# Fitting an antibody around a loop of WalR

An isoleucine in a loop of WalR, a bacterial transcriptional regulatory protein, sat at the heart of this binding site, cupped between the heavy and light chains of an antibody Fv.

Target sequence: MTKKEIALLKLLIERRNEVVSREQILETVWGYDIYPSTRTVDNFILAFRKYFEVDPKIPQYFFSVRGVGYKFVCK

Starting antibody: VH: QVQLVQSGSEVKKPGASVTVSCKASGYIDTDYIIHWVRQAPGQGLEWIGWIYLLNGEKNYGQKFEDRVSMTRETSISTAYMELRSLRSDDTAVYYCLTIDHDNGQRSDYWGQGTLVTVSS VL: DIQMTQSPSTLSASVGDRVTITCRASQTITYRLAWYQQKPGKAPNILIYKTSNLANGVPARFSGGGSGTEFTLTISGLQPDDFATYYCQQSYNQTWTFGQGTKVEIK

Structure prediction before any mutation:
Amino acid sequence: MTKKEIALLKLLIERRNEVVSREQILETVWGYDIYPSTRTVDNFILAFRKYFEVDPKIPQYFFSVRGVGYKFVCK
Amino acid sequence: QVQLVQSGSEVKKPGASVTVSCKASGYIDTDYIIHWVRQAPGQGLEWIGWIYLLNGEKNYGQKFEDRVSMTRETSISTAYMELRSLRSDDTAVYYCLTIDHDNGQRSDYWGQGTLVTVSS
Amino acid sequence: DIQMTQSPSTLSASVGDRVTITCRASQTITYRLAWYQQKPGKAPNILIYKTSNLANGVPARFSGGGSGTEFTLTISGLQPDDFATYYCQQSYNQTWTFGQGTKVEIK
């Protein structure tokens, strides 16, 4: 995993069961001044689903919240 | 800690092109946004643009849009900046840099600079 | 394009002085302003980001302030190492613009 992948995973785990917006993810992981498009965040989440989900198409841990962001769910 | 190592100095004639490379060294495997900034002798700093090494996303300063191309080779962690249709006022030191944001603590890493001289 | 104008262009000061450099943006840039220090023959070093946050390893005598279109860099108790050229830089709307620079010289 890359440094930014680890940073995003840590952010989602620290804020588990809470929605973190794409914009907040960008600022926390990429910084405040220059950052890539929100599509980069989406691609990182797709990679997490490939790494950690049993079926990436039916996520049990890394959920999308349409129009807002992402949530890591754990019990 | 990352080091950015740039290609060597260049002497060019007006109308030519130059490509400056910037390799991320220091044995880290990270996805970097690389900025390019230049400084003419005795002058201030001028932003050229940025490229994201991971996916090639980029943005150019308006002054350079029609003359600059930024590319990358992810497998060797290297960014490239090409400036075309060179003029004498493109003579400058060209820097690459990246910014590290470690939980709100900013560190900047600059390349050593590449002198490009444009003379007839 | 967002333009950044610094004042003064040159400033003469003595060790121990308090100096203030002003940076004005042509439009609001919110808090997205950084300050850099540069010594001859060297790449710039980041001092301040997000208007007032000290970058890693920067001494506390450096401070930043302002908002919107008006920003300041203050050096309290100028040291010999602080004689350099200072640049402000905006990062609003995914672009960068540098001010023209302020040279701080020994009086």

All structures and binding outcomes here came from computation, and none was measured. Numbering runs sequentially along each chain, and residues without a chain label belong to WalR.

The isoleucine, I34, lay against heavy-chain I33, H35 and W50 and light-chain Q94 and W96. Its neighbours Y32 and D33 faced CDR-H3 and the light chain, while W30, P36, T40 and F44 faced CDR-H2. Each step began from the running best, and its substitutions were carried forward only where stated.

## The rim and the central loop

In step 1, the complex bearing heavy-chain T30E and N55H and light-chain Y31H was predicted to be looser than the starting one. Heavy-chain N55 had hydrogen-bonded to T40, while the other two positions had little or no contact. A bulkier histidine may have spoiled that bond, but no reliable structure emerged to show it.

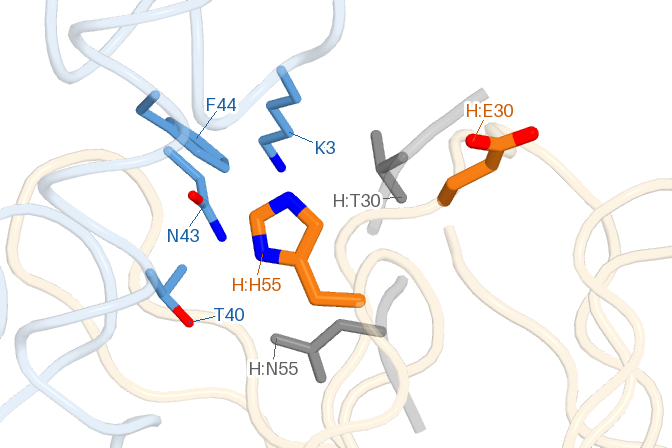
Heavy-chain N55H and T30E near K3, T40, N43 and F44, with old side chains gray, new ones orange and target residues blue. Throughout, dashed lines are the polar contacts of just the one model drawn; the description keeps to bonds found in a majority of the models.

The step 2 variant, with heavy-chain I33N and R106K and light-chain Y49P, looked in the model like a far worse binder than the running best. The original residues had contacted Y32, D33 and I34. The variant could not be placed with confidence, though a polar amide beside I34 and a proline in the framework were both plausible liabilities.

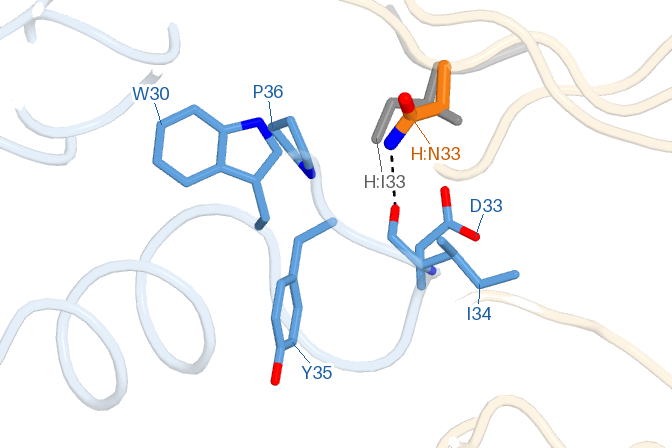
Heavy-chain I33N beside W30 and the loop from D33 to P36.

The prediction for step 3 was that light-chain S91T left binding about unchanged. Threonine rested against D33 as serine had, suggesting room for an extra methyl group, although heavy-chain I33 lost its contact with I34.

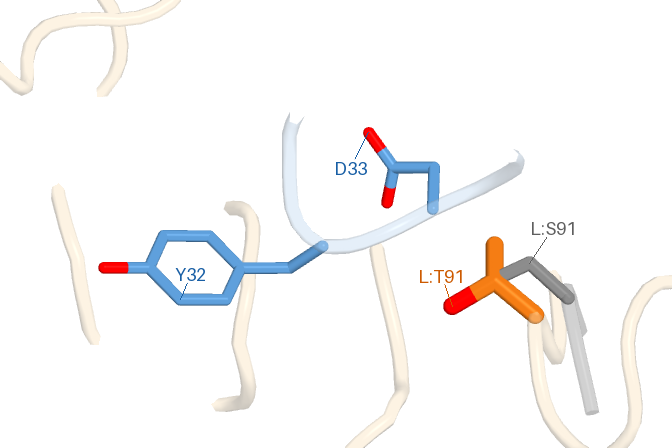
Light-chain S91T beside Y32 and D33.

Introducing heavy-chain D100R and H101S and light-chain K50S in step 4 sharply lowered predicted affinity. Heavy-chain D100 had formed a salt bridge with K3, heavy-chain H101 had lain against G31 and Y32, and light-chain K50 had flanked Y32. Charge repulsion near K3 and lost packing were reasonable suspects, but the new geometry was uncertain.

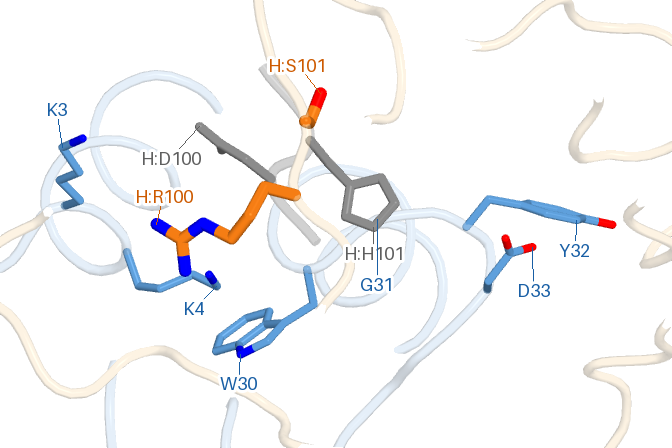
Heavy-chain H101S and D100R near K3, K4, G31 and Y32.

With light-chain Y31G, S91N and Q94V in step 5, the complex was expected to be looser than with the running best. Light-chain Y31 had grazed E27, light-chain S91 had met D33, and light-chain Q94 had touched I34 and Y35 while bonding to the Y35 backbone. Valine's side chain cannot hydrogen-bond, but without a trustworthy structure the cause stayed open.

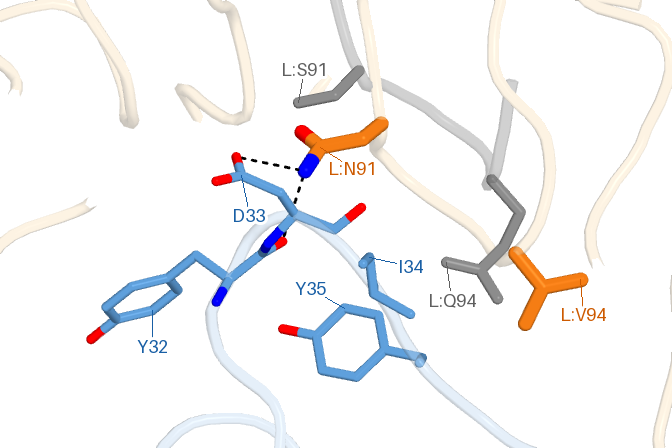
Light-chain S91N and Q94V along Y32, D33, I34 and Y35.

## The nonpolar surface around W30 and I34

The heavy-chain Y52H variant of step 6 was modelled as a far worse binder than the running best. The tyrosine had hydrogen-bonded to W30 and nestled against W30 and P36, whereas histidine gave no dependable arrangement. Since this substitution came alone, it suggested that a smaller, more polar ring suited this surface poorly.

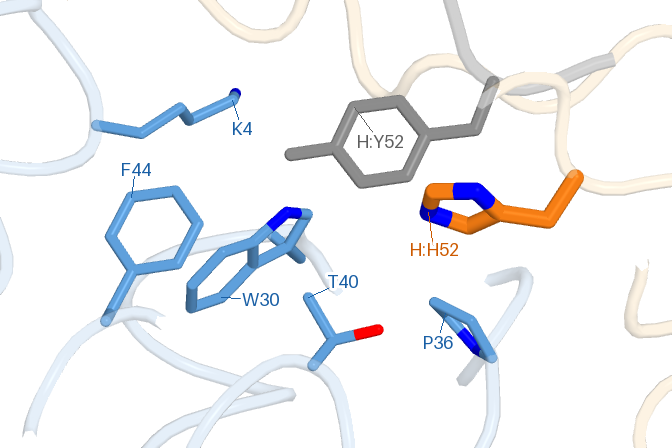
Heavy-chain Y52H among W30, P36, T40 and F44.

The forecast for step 7 was that heavy-chain I33P, Y52L and L54F greatly weakened binding. The replaced residues had covered I34, W30, P36 and F44, and no convincing complex was found without them. Nonpolar character alone was apparently insufficient, perhaps because shape mattered too.

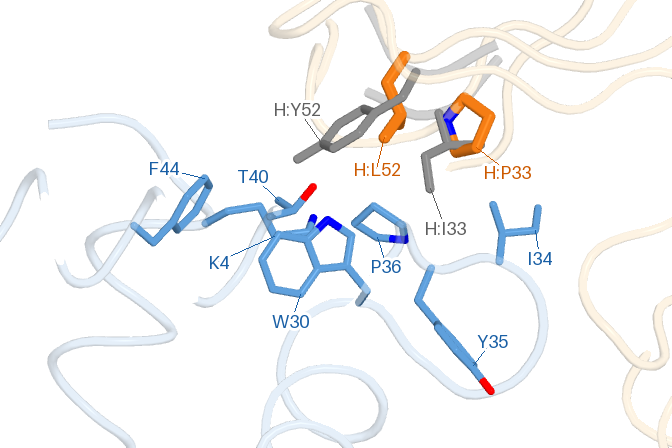
Heavy-chain Y52L and I33P near W30, I34, Y35 and P36.

Bringing heavy-chain I33Y and I99H and light-chain W96K into step 8 lowered computed affinity. Heavy-chain Y33 reached beyond I34 to W30 and Y35, heavy-chain H99 turned a faint contact with D33 into a hydrogen bond, and light-chain K96 formed a salt bridge with D33 while still touching I34. Elsewhere, heavy-chain D31 lost its backbone bond to K4. Added contacts need not help: burying polar groups may have cost more than the new bonds repaid.

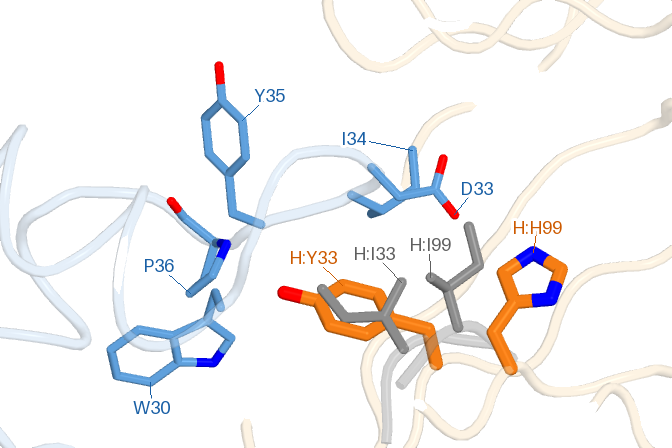
Heavy-chain I33Y and I99H around W30, D33, I34 and Y35.

## CDR-H3 and CDR-H2

In step 9, the complex bearing heavy-chain R106A was predicted to be about as tight as with the running best. Alanine gave up both a hydrogen bond to Y32 and a salt bridge with D33. Those bonds may have barely repaid the cost of desolvating and immobilizing the arginine.

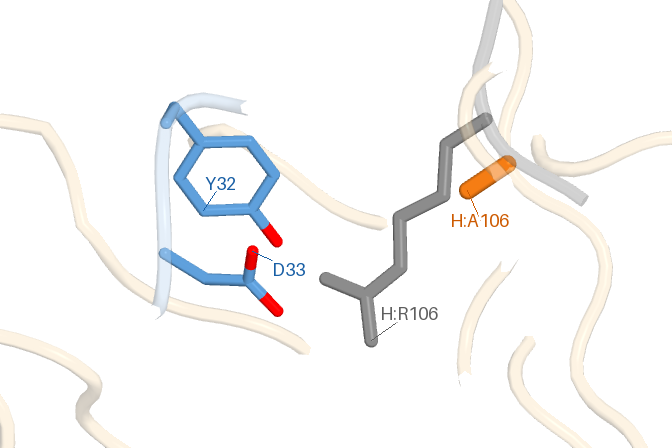
Heavy-chain R106A beside Y32 and D33.

The heavy-chain L53T variant of step 10 looked in the model like a better binder and became the running best. Neither leucine nor threonine made lasting contact with WalR, but heavy-chain D31 gained a hydrogen bond to W30. The benefit was probably indirect, perhaps through the way neighbouring antibody loops settled.

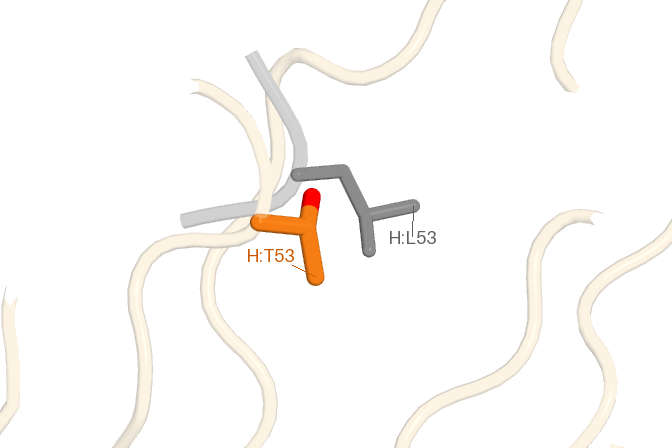
Heavy-chain L53T, with no target residue close enough to be drawn.

The expectation from modelling step 11 was that heavy-chain Y52F and L54I and light-chain Y49F weakened binding. Both phenylalanines preserved their predecessors' packing, but heavy-chain F52 lacked the hydrogen bond to W30, and heavy-chain I54 lost a light touch on F44. Heavy-chain D31 also rearranged its contacts. The missing hydroxyl at heavy-chain position 52 was a plausible cause, though it was not isolated.

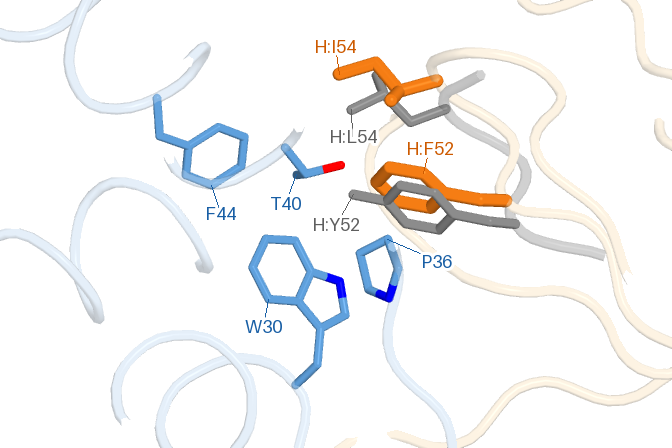
Heavy-chain Y52F and L54I facing W30, P36, T40 and F44.

Introducing heavy-chain Y52K, L54V and D100G in step 12 cut predicted affinity steeply. A flexible, charged side chain replaced the ring beside W30, the residue near F44 shrank, and an acidic partner of K3 disappeared. Any of these could have contributed, and the resulting structure was too uncertain to interpret.

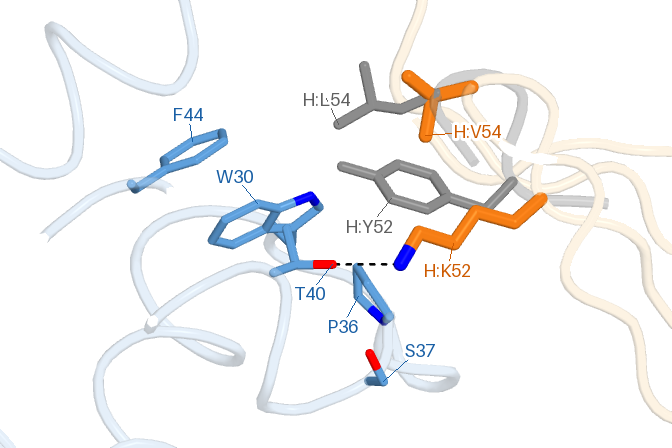
Heavy-chain Y52K and L54V near W30, P36, S37, T40 and F44.

## The light-chain face and the K3 edge

With heavy-chain D102N and light-chain K50E and S91Y in step 13, the computed complex was far looser than with the running best. Heavy-chain N102 only brushed K3, where aspartate had formed a salt bridge. Light-chain E50 still touched Y32, and light-chain Y91 reached Y32 as well as D33, while heavy-chain H101 and R106 lost their hold on Y32. Crowding, or added negative charge near D33, may have compounded the lost bridge.

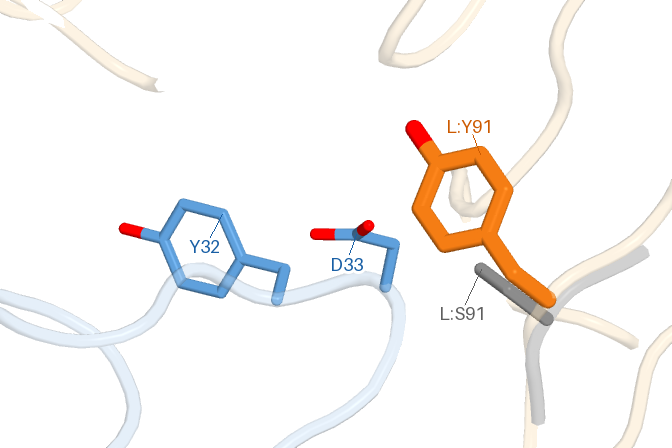
Light-chain S91Y beside Y32 and D33.

The step 14 variant, with heavy-chain D100E and light-chain Q94N and W96F, was modelled as a better binder and became the running best. Light-chain N94 kept the bond to the Y35 backbone but shed its packing, and light-chain F96 kept I34 but released D33. Heavy-chain positions 100 and 102 both lost their salt bridges with K3, and heavy-chain D31 lost its bond to W30. In exchange, heavy-chain H101 bonded to D33 and light-chain R32 settled against Y32. The smaller CDR-L3 side chains may have let the target loop seat better.

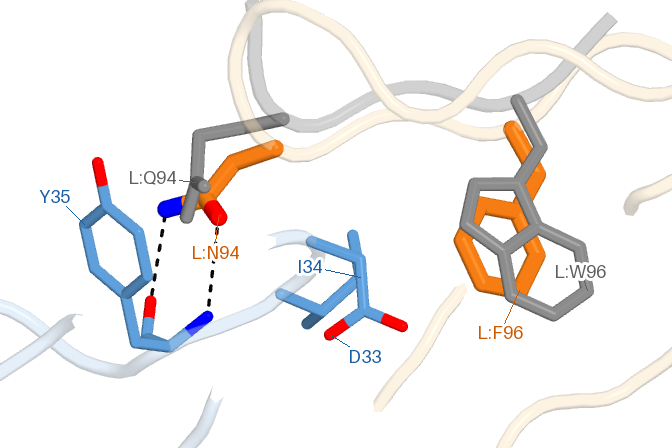
Light-chain Q94N and W96F around D33, I34 and Y35.

The prediction for step 15 was that heavy-chain D29H and I33L and light-chain K50M greatly weakened binding. Heavy-chain D29 had rested on T2 and bonded to the K3 backbone, whereas histidine merely skimmed T2. Aspartate suits exposed backbone amides at the start of a helix, so that loss may have mattered. Heavy-chain L33 kept I34 and added Y35, and light-chain M50 kept Y32, but other packing on Y32 and the bond from heavy-chain H101 to D33 disappeared.

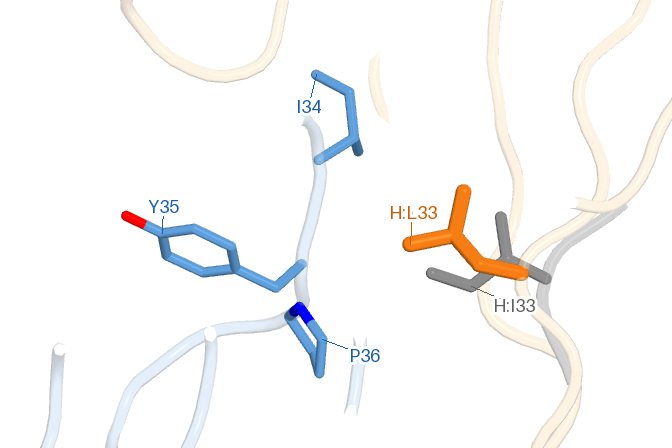
Heavy-chain I33L beside I34, Y35 and P36.

Introducing heavy-chain T30D and D102E and light-chain R32K in step 16 raised predicted affinity, and all three were kept. Light-chain K32 retained the bond to the Y32 backbone but gave up arginine's packing on Y32 and salt bridge with E27. Heavy-chain position 30 remained out of steady contact, and heavy-chain E102 now just reached K3. These contacts did not explain the gain.

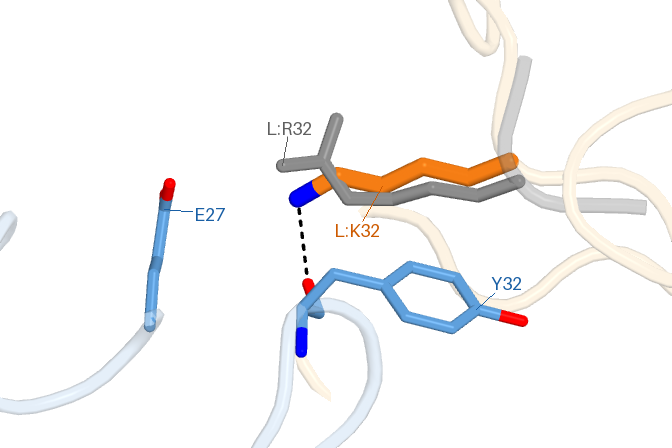
Light-chain R32K near E27 and Y32.

In step 17, the complex bearing light-chain N94Q was predicted to differ little from the running best, so asparagine stayed. Glutamine restored packing against Y35, and both amides bonded to its backbone, suggesting that the extra reach added little.

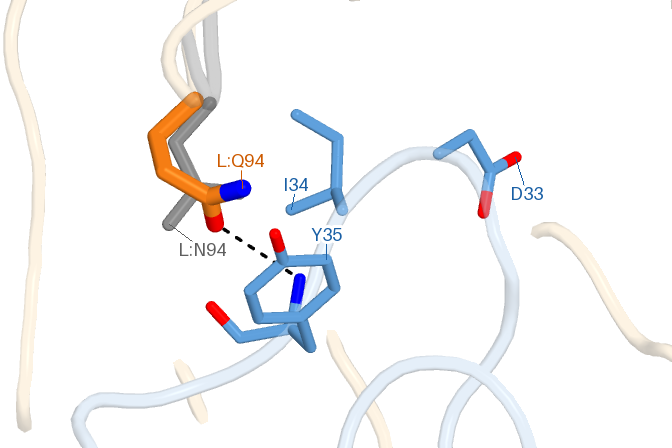
Light-chain N94Q beside D33, I34 and Y35.

## The whole interface

The overall best came from step 16 and was predicted to bind far better than the start, with a confidently modelled interface. It carried heavy-chain T30D, L53T, D100E and D102E and light-chain R32K, Q94N and W96F.

Final antibody: VH: QVQLVQSGSEVKKPGASVTVSCKASGYIDDDYIIHWVRQAPGQGLEWIGWIYTLNGEKNYGQKFEDRVSMTRETSISTAYMELRSLRSDDTAVYYCLTIEHENGQRSDYWGQGTLVTVSS VL: DIQMTQSPSTLSASVGDRVTITCRASQTITYKLAWYQQKPGKAPNILIYKTSNLANGVPARFSGGGSGTEFTLTISGLQPDDFATYYCQQSYNNTFTFGQGTKVEIK

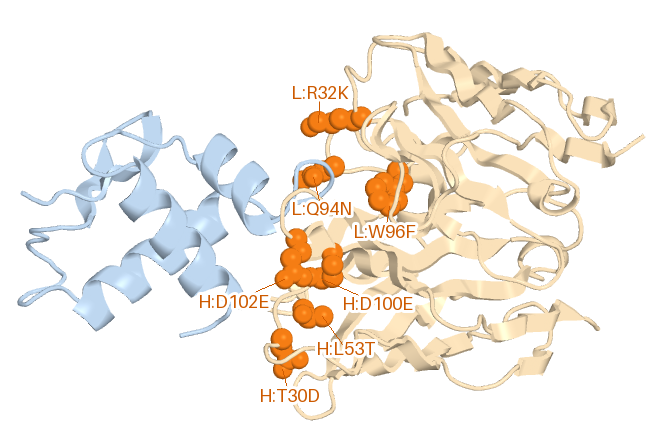
The final complex, with WalR pale blue, the antibody pale orange and side chains that differ from the start as orange spheres.

The predictions favored tyrosine at heavy-chain position 52, offering a ring and a hydroxyl to the W30 surface, flanked by heavy-chain L54 on F44 and heavy-chain N55 bonding to T40. Around I34, they favored a largely nonpolar cup of heavy-chain I33, H35 and W50 and light-chain F96. The preferred designs covered Y32 with heavy-chain H101 and light-chain Y49 and K50, and kept light-chain position 91 small. They also met the target's backbone with acids at heavy-chain positions 29 and 57, a base at light-chain position 32 and an amide at light-chain position 94.

Several salt bridges appeared dispensable, although every variant that removed an acid near K3 fared far worse, always alongside other substitutions. The clearest change to avoid was replacing heavy-chain Y52. On the weaker evidence of grouped substitutions, the predictions also discouraged altering heavy-chain I33 or light-chain K50, or putting a charge into the cup around I34.